An aspartate on a helix, beside a loop rich in glycine and proline, marked the site examined on a DUF4160 domain-containing protein from Pseudomonadota. The binder was an antibody Fv. All structures and binding outcomes here came from computation, not experiment.

Target sequence: MGTVLRIGGWRIMIYTNDHRPAHVHAVSPDGRAKILLNCPGGPIVAQEARGIDAPTLRHLMVAVDEHLQTLCQAWRTQHGDF

Starting Fv: VH: QVQLQESGPGLVKPSETLSLTCTVSGFSVSDFNLHWVRQAPGKGLEWLGVIYGDGKTNYNTPFTSRLTISVDTSKNQFSLKLSSVTAADTAVYYCARLTYALGGHWGQGTLVTVSS VL: EIVLTQSPDFQSVTPKEKVTITCRASQSVVANLHWYQQKPDQSPKLLIKHVSYLNSGIPSRFSGSGSGTDFTLTINSLEAEDAATYYCQQSQSIPLTFGQGTKLEIK

Computed backbone of the complex, before any changes:
């Protein structure tokens, strides 16, 4: 799978070869983060972050949270189960 | 529009089972993860557990042997049963939807007193 | 289990003053830290989500900061209606936990 959402310079991705629990990868040229979705409805959890400063990570978390239902649907479409 | 409301007996005898229902409107219980939190008089907030949209549960460690959270999708309700209660279980009990982007929604709370 | 310790437990403050409440986590919660306000006989009300983002309808005099283990809630110019108990809460891991609370009173 590929990009399911874009937030500024960050691509929010669901990988084809990933497994439960439901999560997304936020990726840019400079860094990445792994965000657990806790579908449906969260709360989401920033699990891993590299090359991303705290203000940017907080912004990504809010944006992912605002799109949570769409992201959970995309995960279910790709992987069938949370 | 979104509402959660707790209901159940306000008085429970020691050793019996505390049983509460949260009635939900404005959303389907199967579309969210739903939580129970309690607050003993004059004390802080204590998370009890969650039921996920798929029906799976996670309970706080002290309650794993006594707590059951369940859902009734046809009534748009979820419930709490806490067995073998003592005076230490006297608290205001809240049901909550903790989806932060949507603002977090809590019921008004219901006081349950455990007393002879 | 992640323990959240707030400071101070209690503070009596004059209107229009700046108030700072701290929350320290026993291990990193990354950005999974939130703040609630609770007035007597009311449900908790979400103030700040994900460390620093105001919930809808919350006045701009409230702000949050921090990362990892050390977090701060600031009320820039206290108003009388801000008298309440404030809780931090982490969502990094199950069980979800709350700080012990900080009660603010108006002088």

Residues were numbered sequentially along each chain. Binder residues carry the prefix VH or VL, and all others belong to the target.

## Trial 1: VH Y100S

VH Y100S replaced a CDR-H3 tyrosine that rested against Pro43 in the target loop. Predicted binding was far weaker than for the starting design. The variant could not be placed reliably, suggesting that serine was too small to stand in for the ring.

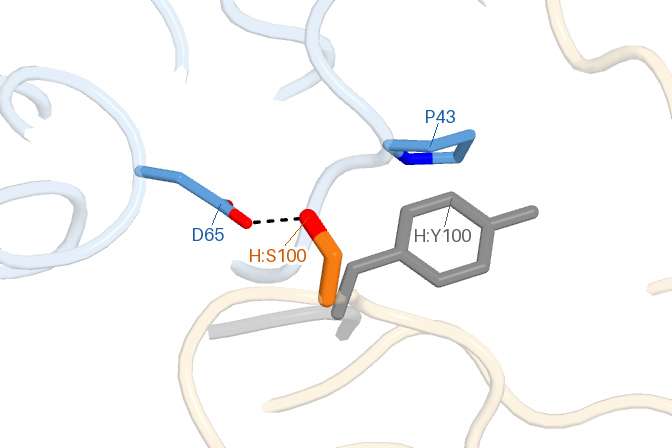
VH Y100S near Pro43 and Asp65, with the old side chain gray, the new one orange and target residues blue. The close-ups each come from a single predicted structure, whose polar contacts are dashed; only those that persist from model to model count as bonds in the text.

## Trial 2: VH T99R

VH T99R changed a CDR-H3 threonine that touched Gly41 and hydrogen-bonded to its backbone. The variant ranked far better and became the running best. The arginine lay against Gly41 and Leu68, formed a salt bridge with Asp65, and hydrogen-bonded to Gln69 and the Asp65 backbone. Its length and positive charge probably suited the reach to this acidic part of the helix.

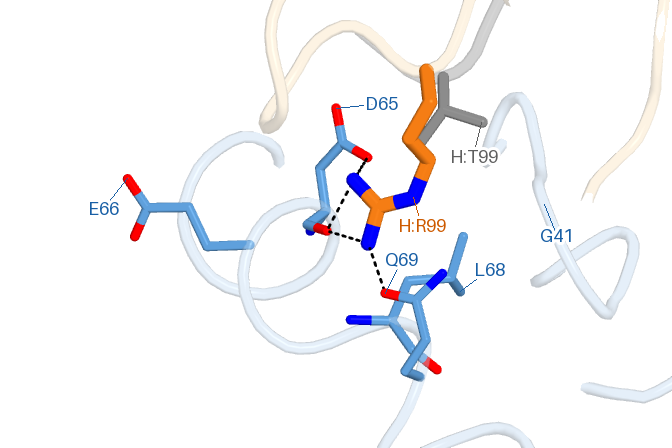
VH T99R with Gly41, Asp65, Glu66, Leu68 and Gln69.

## Trial 3: VH R99N

VH R99N exchanged that arginine, paired with Asp65, for asparagine. By the model, the variant was far less likely to bind. Asparagine kept only a hydrogen bond to the Gly41 backbone and, like threonine, appeared to lack the length and charge to engage the helix.

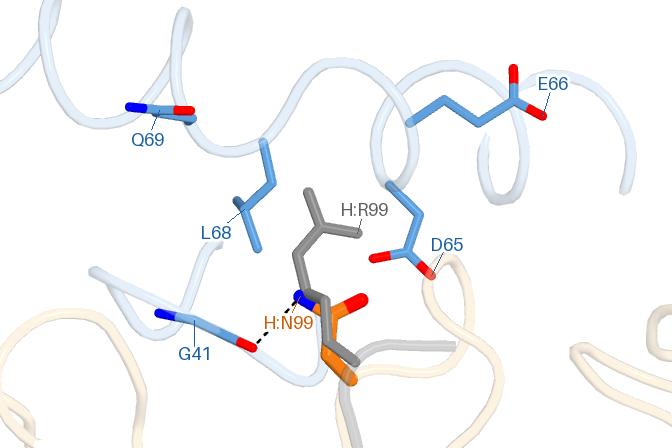
VH R99N with Gly41, Asp65, Glu66, Leu68 and Gln69.

## Trial 4: VL V30W

VL V30W enlarged a CDR-L1 valine that contacted Leu57. The mutation was computed to be strongly unfavorable. Tryptophan touched Ala46, Glu48 and Ala49 as well as Leu57, while VH Arg99 lost contact with Gly41. The bulky ring may have disturbed how the Fv sat, although the contacts did not clearly explain so large a drop.

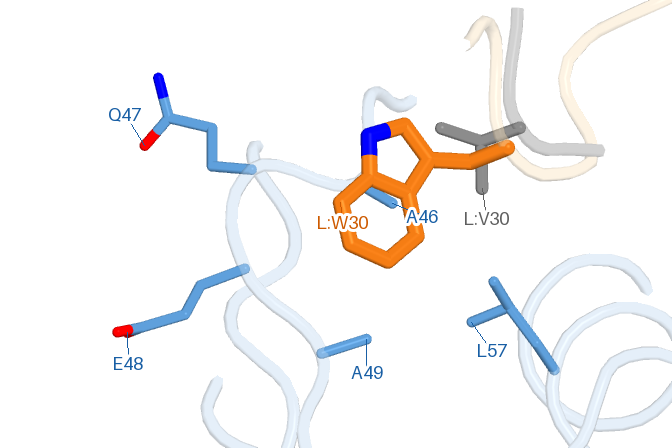
VL V30W beside Ala46, Gln47, Glu48, Ala49 and Leu57.

## Trial 5: VH S30G and VL V51I

VH S30G altered a CDR-H1 serine that grazed Pro40, and VL V51I altered a CDR-L2 valine lying against Arg58. The ranking was essentially unchanged, and neither mutation was kept. Both contacts persisted, so the small changes in size seemed to be tolerated. VL Tyr53 gained a hydrogen bond to His59 without evident benefit.

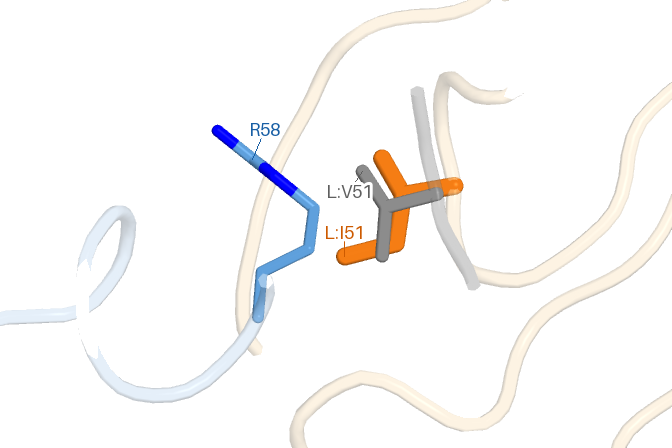
VL V51I next to Arg58.

## Trial 6: VH L98F and VL S91T

VH L98F replaced a CDR-H3 leucine with no consistent target contact, and VL S91T replaced a CDR-L3 serine that touched Pro43. Predicted binding was stronger, and the pair joined the running best.

The Fv shifted, with VH Phe98 now against Pro43 and VL Thr91 only brushing Val45. VH Asn33 gained a hydrogen bond to the Gly41 backbone, and VH Asp54 met Phe82 while nearing the similarly charged Asp81. VH Tyr100 left Pro43, and VH Arg99 left Gly41 and Leu68. Aromatic rings pack well against proline, which may explain the gain, but neither mutation was tested alone.

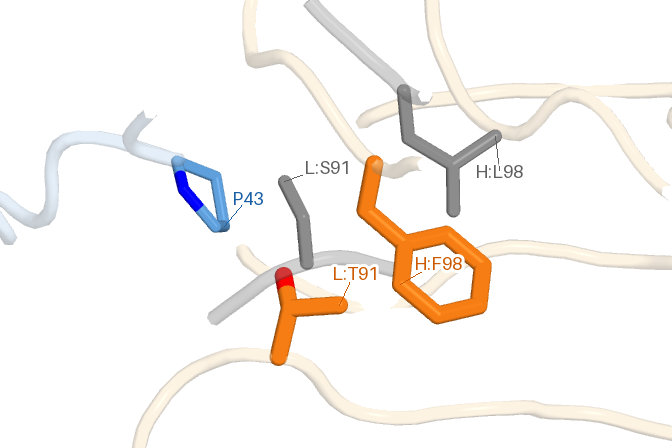
VH L98F and VL S91T around Pro43.

## Trial 7: VH S30D and VH Y52F

VH S30D changed the serine at the edge of Pro40, and VH Y52F changed a CDR-H2 tyrosine that skimmed Asn38, Cys39 and Pro40. The variant ranked about level with the running best, which was retained. VH Phe52 settled against Asn38, VH Asp30 stayed peripheral, and VH Lys56 approached another positive residue, Arg20. Small gains and losses may have cancelled.

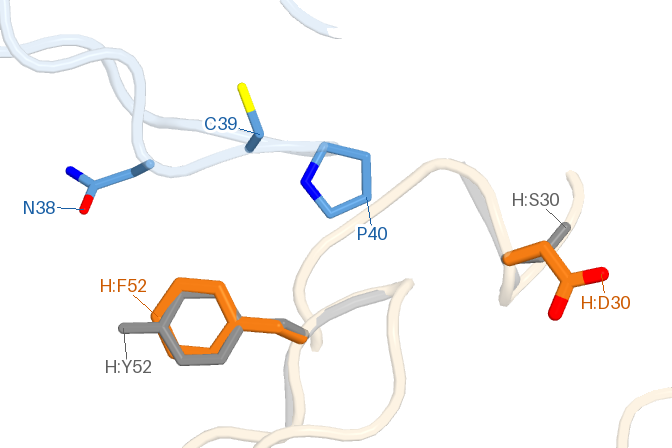
VH S30D and VH Y52F near Asn38, Cys39 and Pro40.

## Trial 8: VL K49D

VL K49D reversed the charge of a framework lysine in marginal contact with Arg58. The variant ranked worse. The aspartate did form a salt bridge with Arg58, and VL Tyr53 gained a hydrogen bond to the Ala54 backbone, but VH Asp54 lost Phe82. The new ion pair may not have repaid the cost of stripping water from a carboxylate, though the contacts left the cause unclear.

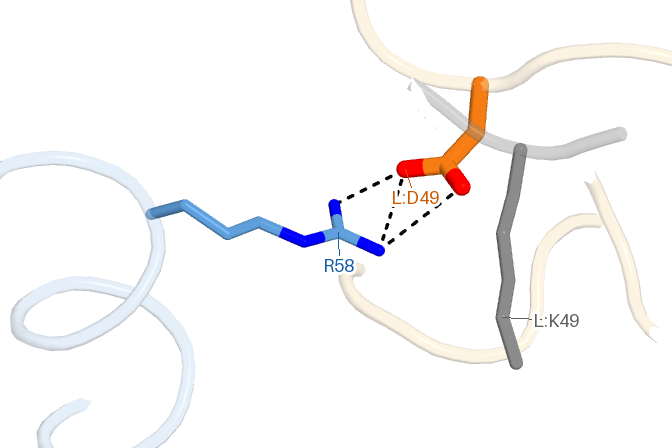
VL K49D next to Arg58.

## Trial 9: VH N33D

VH N33D altered a CDR-H1 asparagine that lay against Gly41 and hydrogen-bonded to the backbone of Asn38, Gly41 and Gly42. Predicted binding was much weaker, and no dependable complex emerged. Aspartate has nearly the same shape but lacks the amide hydrogens, so it probably could not satisfy the loop's backbone carbonyls.

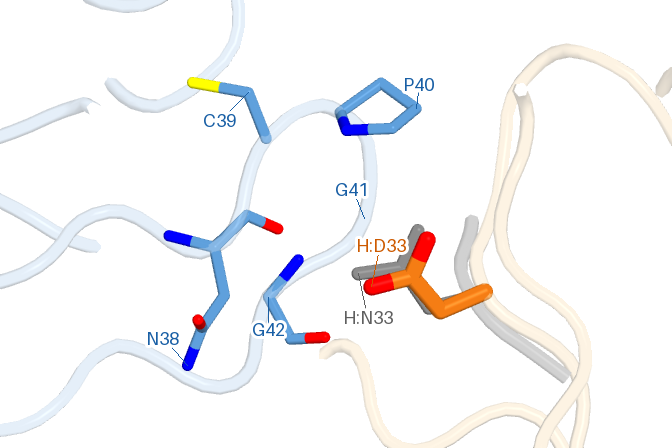
VH N33D beside the target loop from Asn38 to Gly42.

## Trial 10: VH F98M and VH Y100K

VH F98M replaced the ring on Pro43. VH Y100K replaced a tyrosine that, since the shift in trial 6, had nestled among Ile44, Arg58, Met61, Val62 and Asp65. Together they were computed to be highly unfavorable. The binding orientation was uncertain. Flexible chains may have been poor substitutes for flat rings, but the two effects could not be separated.

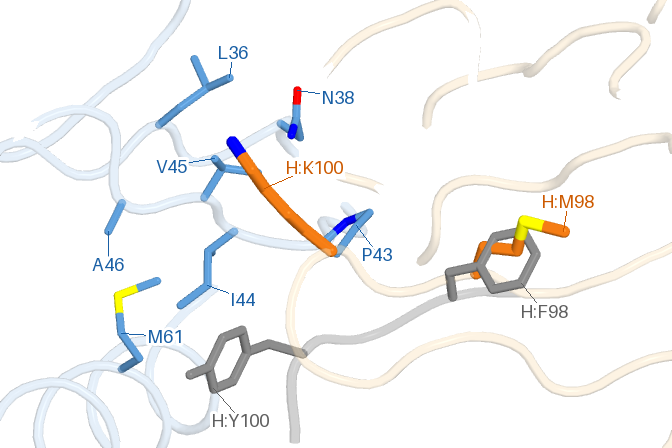
VH F98M and VH Y100K laid onto the earlier design's pose, near target residues including Pro43, Ile44 and Met61.

## Trial 11: VH D31I and VH R99G

VH D31I changed a CDR-H1 aspartate that lightly touched Pro40 and Gly41, while VH R99G removed the side chain bridging to Asp65. The model rated this variant far less likely to bind and gave it no reliable placement. Loss of the arginine was a plausible cause, in line with trial 3, although the isoleucine may have contributed.

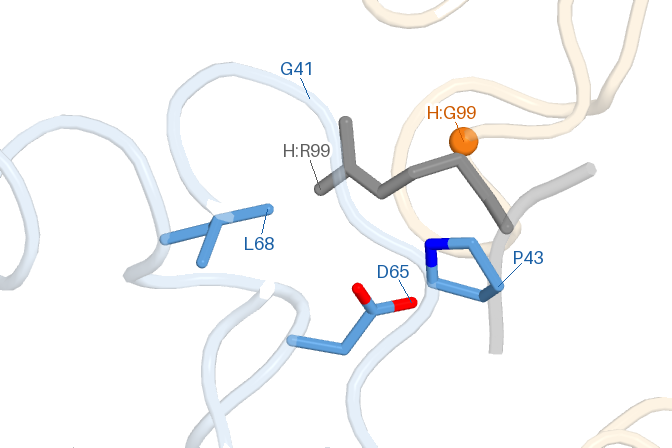
VH R99G with Gly41, Pro43, Asp65 and Leu68.

## Trial 12: VH F32A

VH F32A shortened a CDR-H1 phenylalanine that made glancing contact with Gly41. The mutation was computed to be favorable and was carried forward. Alanine only grazed Pro40 and Gly41, but VH Ala101 gained contact with Val62. The benefit was probably indirect, perhaps because CDR-H3 had more room to settle against the helix.

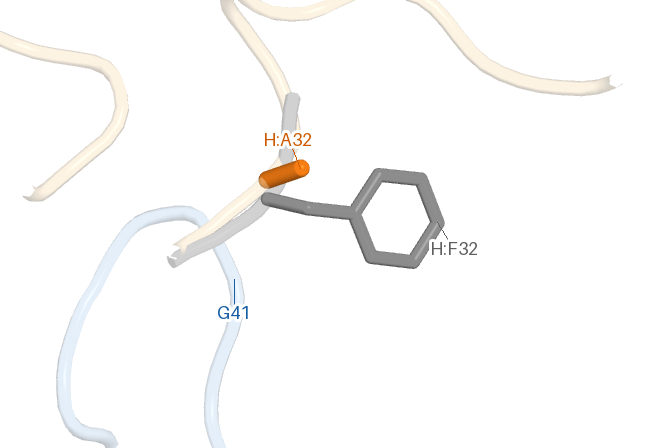
VH F32A next to Gly41.

## Trial 13: VH Y100N

VH Y100N substituted the tyrosine lying between Ile44 and the helix face from Arg58 to Asp65. The variant ranked far worse than the running best. Asparagine scarcely reached Asp65, and the Fv moved, gaining contacts along the helix but losing the VH Asn33 hydrogen bond to Gly41 and the VH Asp54 contact with Phe82. A small polar group apparently could not cover this largely nonpolar patch.

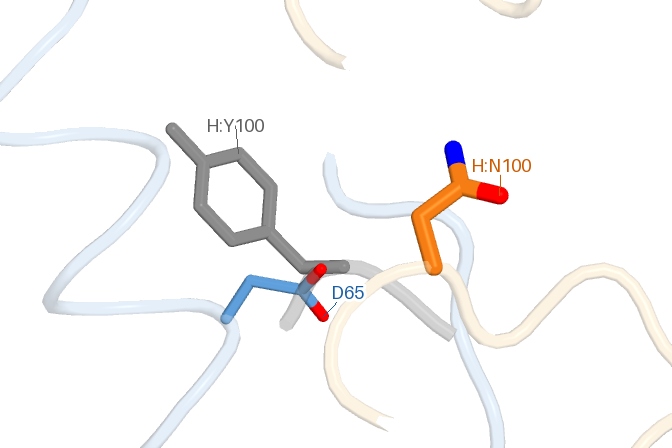
VH Y100N near Asp65, with the old binder laid onto the new pose.

## Trial 14: VH Y52K and VH F98Y

VH Y52K replaced the tyrosine bordering Asn38, Cys39 and Pro40, and VH F98Y added a hydroxyl to the ring on Pro43. Predicted binding was far weaker. VH Tyr98 stayed on Pro43 and VH Lys52 just reached Asn38, but VH Asn33 lost its hydrogen bond to Gly41 and VH Asp54 left Phe82. Either the new charge or the hydroxyl could have unsettled the fit at the loop.

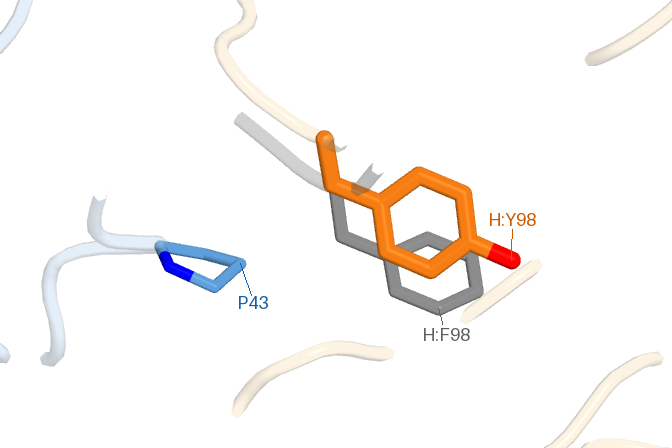
VH F98Y next to Pro43.

## Trial 15: VH Y52N and VH Y100A

VH Y52N altered the same loop-side tyrosine, and VH Y100A removed the ring contacting Ile44 and the helix. By the model, binding became much less likely, and the complex had no well-defined arrangement. Lost packing at VH position 100 would be consistent with trial 13, though a cost from VH Y52N could not be excluded.

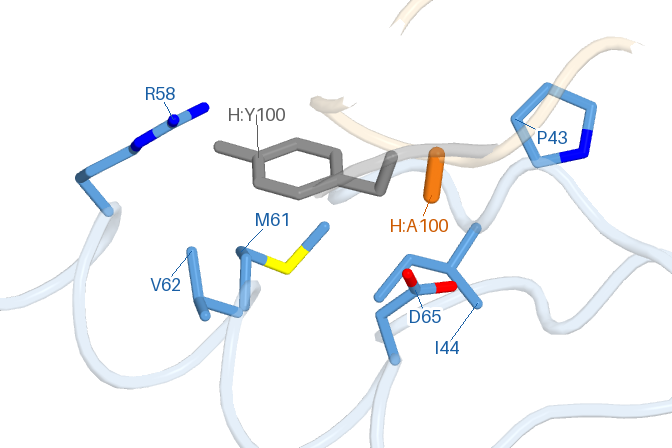
VH Y100A laid onto the earlier design's pose, with Pro43, Ile44, Arg58, Met61, Val62 and Asp65.

## Trial 16: VH D31R and VH Y100N

VH D31R reversed a charge on the fringe of Pro40, Gly41 and Gln69, and VH Y100N again replaced the tyrosine against Ile44 and the helix. The pair ranked far worse and yielded no trustworthy orientation. VH Y100N alone had already caused a large drop, so it probably contributed here, while the arginine's own effect remained unknown.

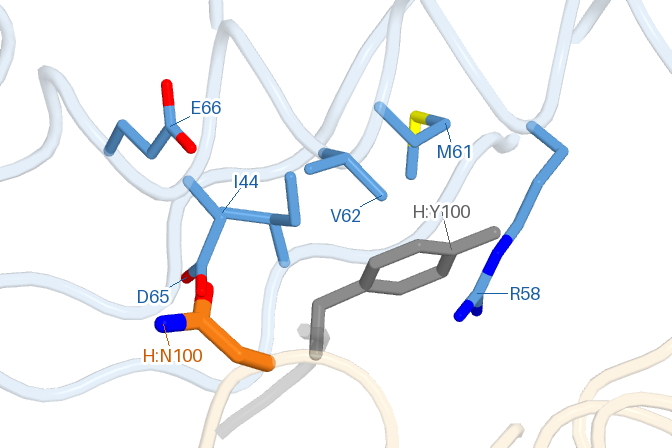
VH Y100N laid onto the earlier design's pose, with Ile44, Arg58, Met61, Val62, Asp65 and Glu66.

## Overall ranking and target preferences

The best design was that of trial 12, which carried VH F32A, VH L98F, VH T99R and VL S91T. It ranked far better than the start, and its interface was predicted with confidence.

Final Fv: VH: QVQLQESGPGLVKPSETLSLTCTVSGFSVSDANLHWVRQAPGKGLEWLGVIYGDGKTNYNTPFTSRLTISVDTSKNQFSLKLSSVTAADTAVYYCARFRYALGGHWGQGTLVTVSS VL: EIVLTQSPDFQSVTPKEKVTITCRASQSVVANLHWYQQKPDQSPKLLIKHVSYLNSGIPSRFSGSGSGTDFTLTINSLEAEDAATYYCQQTQSIPLTFGQGTKLEIK

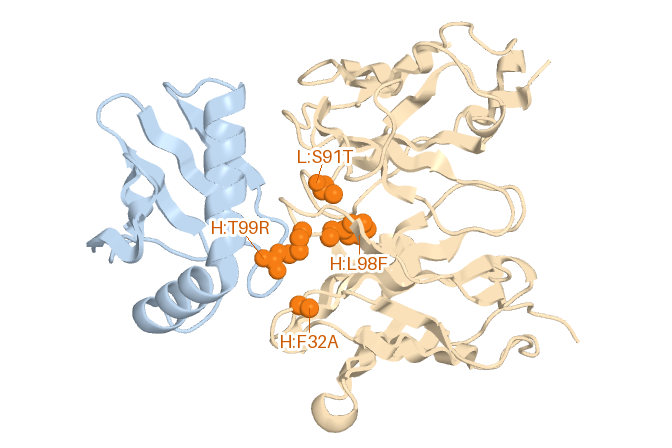
The final complex, with the target pale blue, the binder pale orange and side chains that differ from the start as orange spheres.

The predictions favored an interface carried mainly by VH, spanning the target's loop and helix. They preferred a long, positive arginine at VH position 99 to pair with Asp65, and a large aromatic tyrosine at VH position 100 to cover Ile44, Arg58, Met61 and Val62. At the loop, they favored a neutral hydrogen-bond donor, VH Asn33, facing the backbone, with a small residue beside it at VH position 32. VH Phe98 against Pro43 was also favored, although it was introduced only together with VL Thr91.

The predictions argued against short side chains at VH position 99, small or polar replacements for VH Tyr100, an acid at VH position 33 and tryptophan at VL position 30. Aspartate at VL position 49 was also disfavored despite its salt bridge to Arg58, so an added contact was not by itself a sign of stronger predicted binding.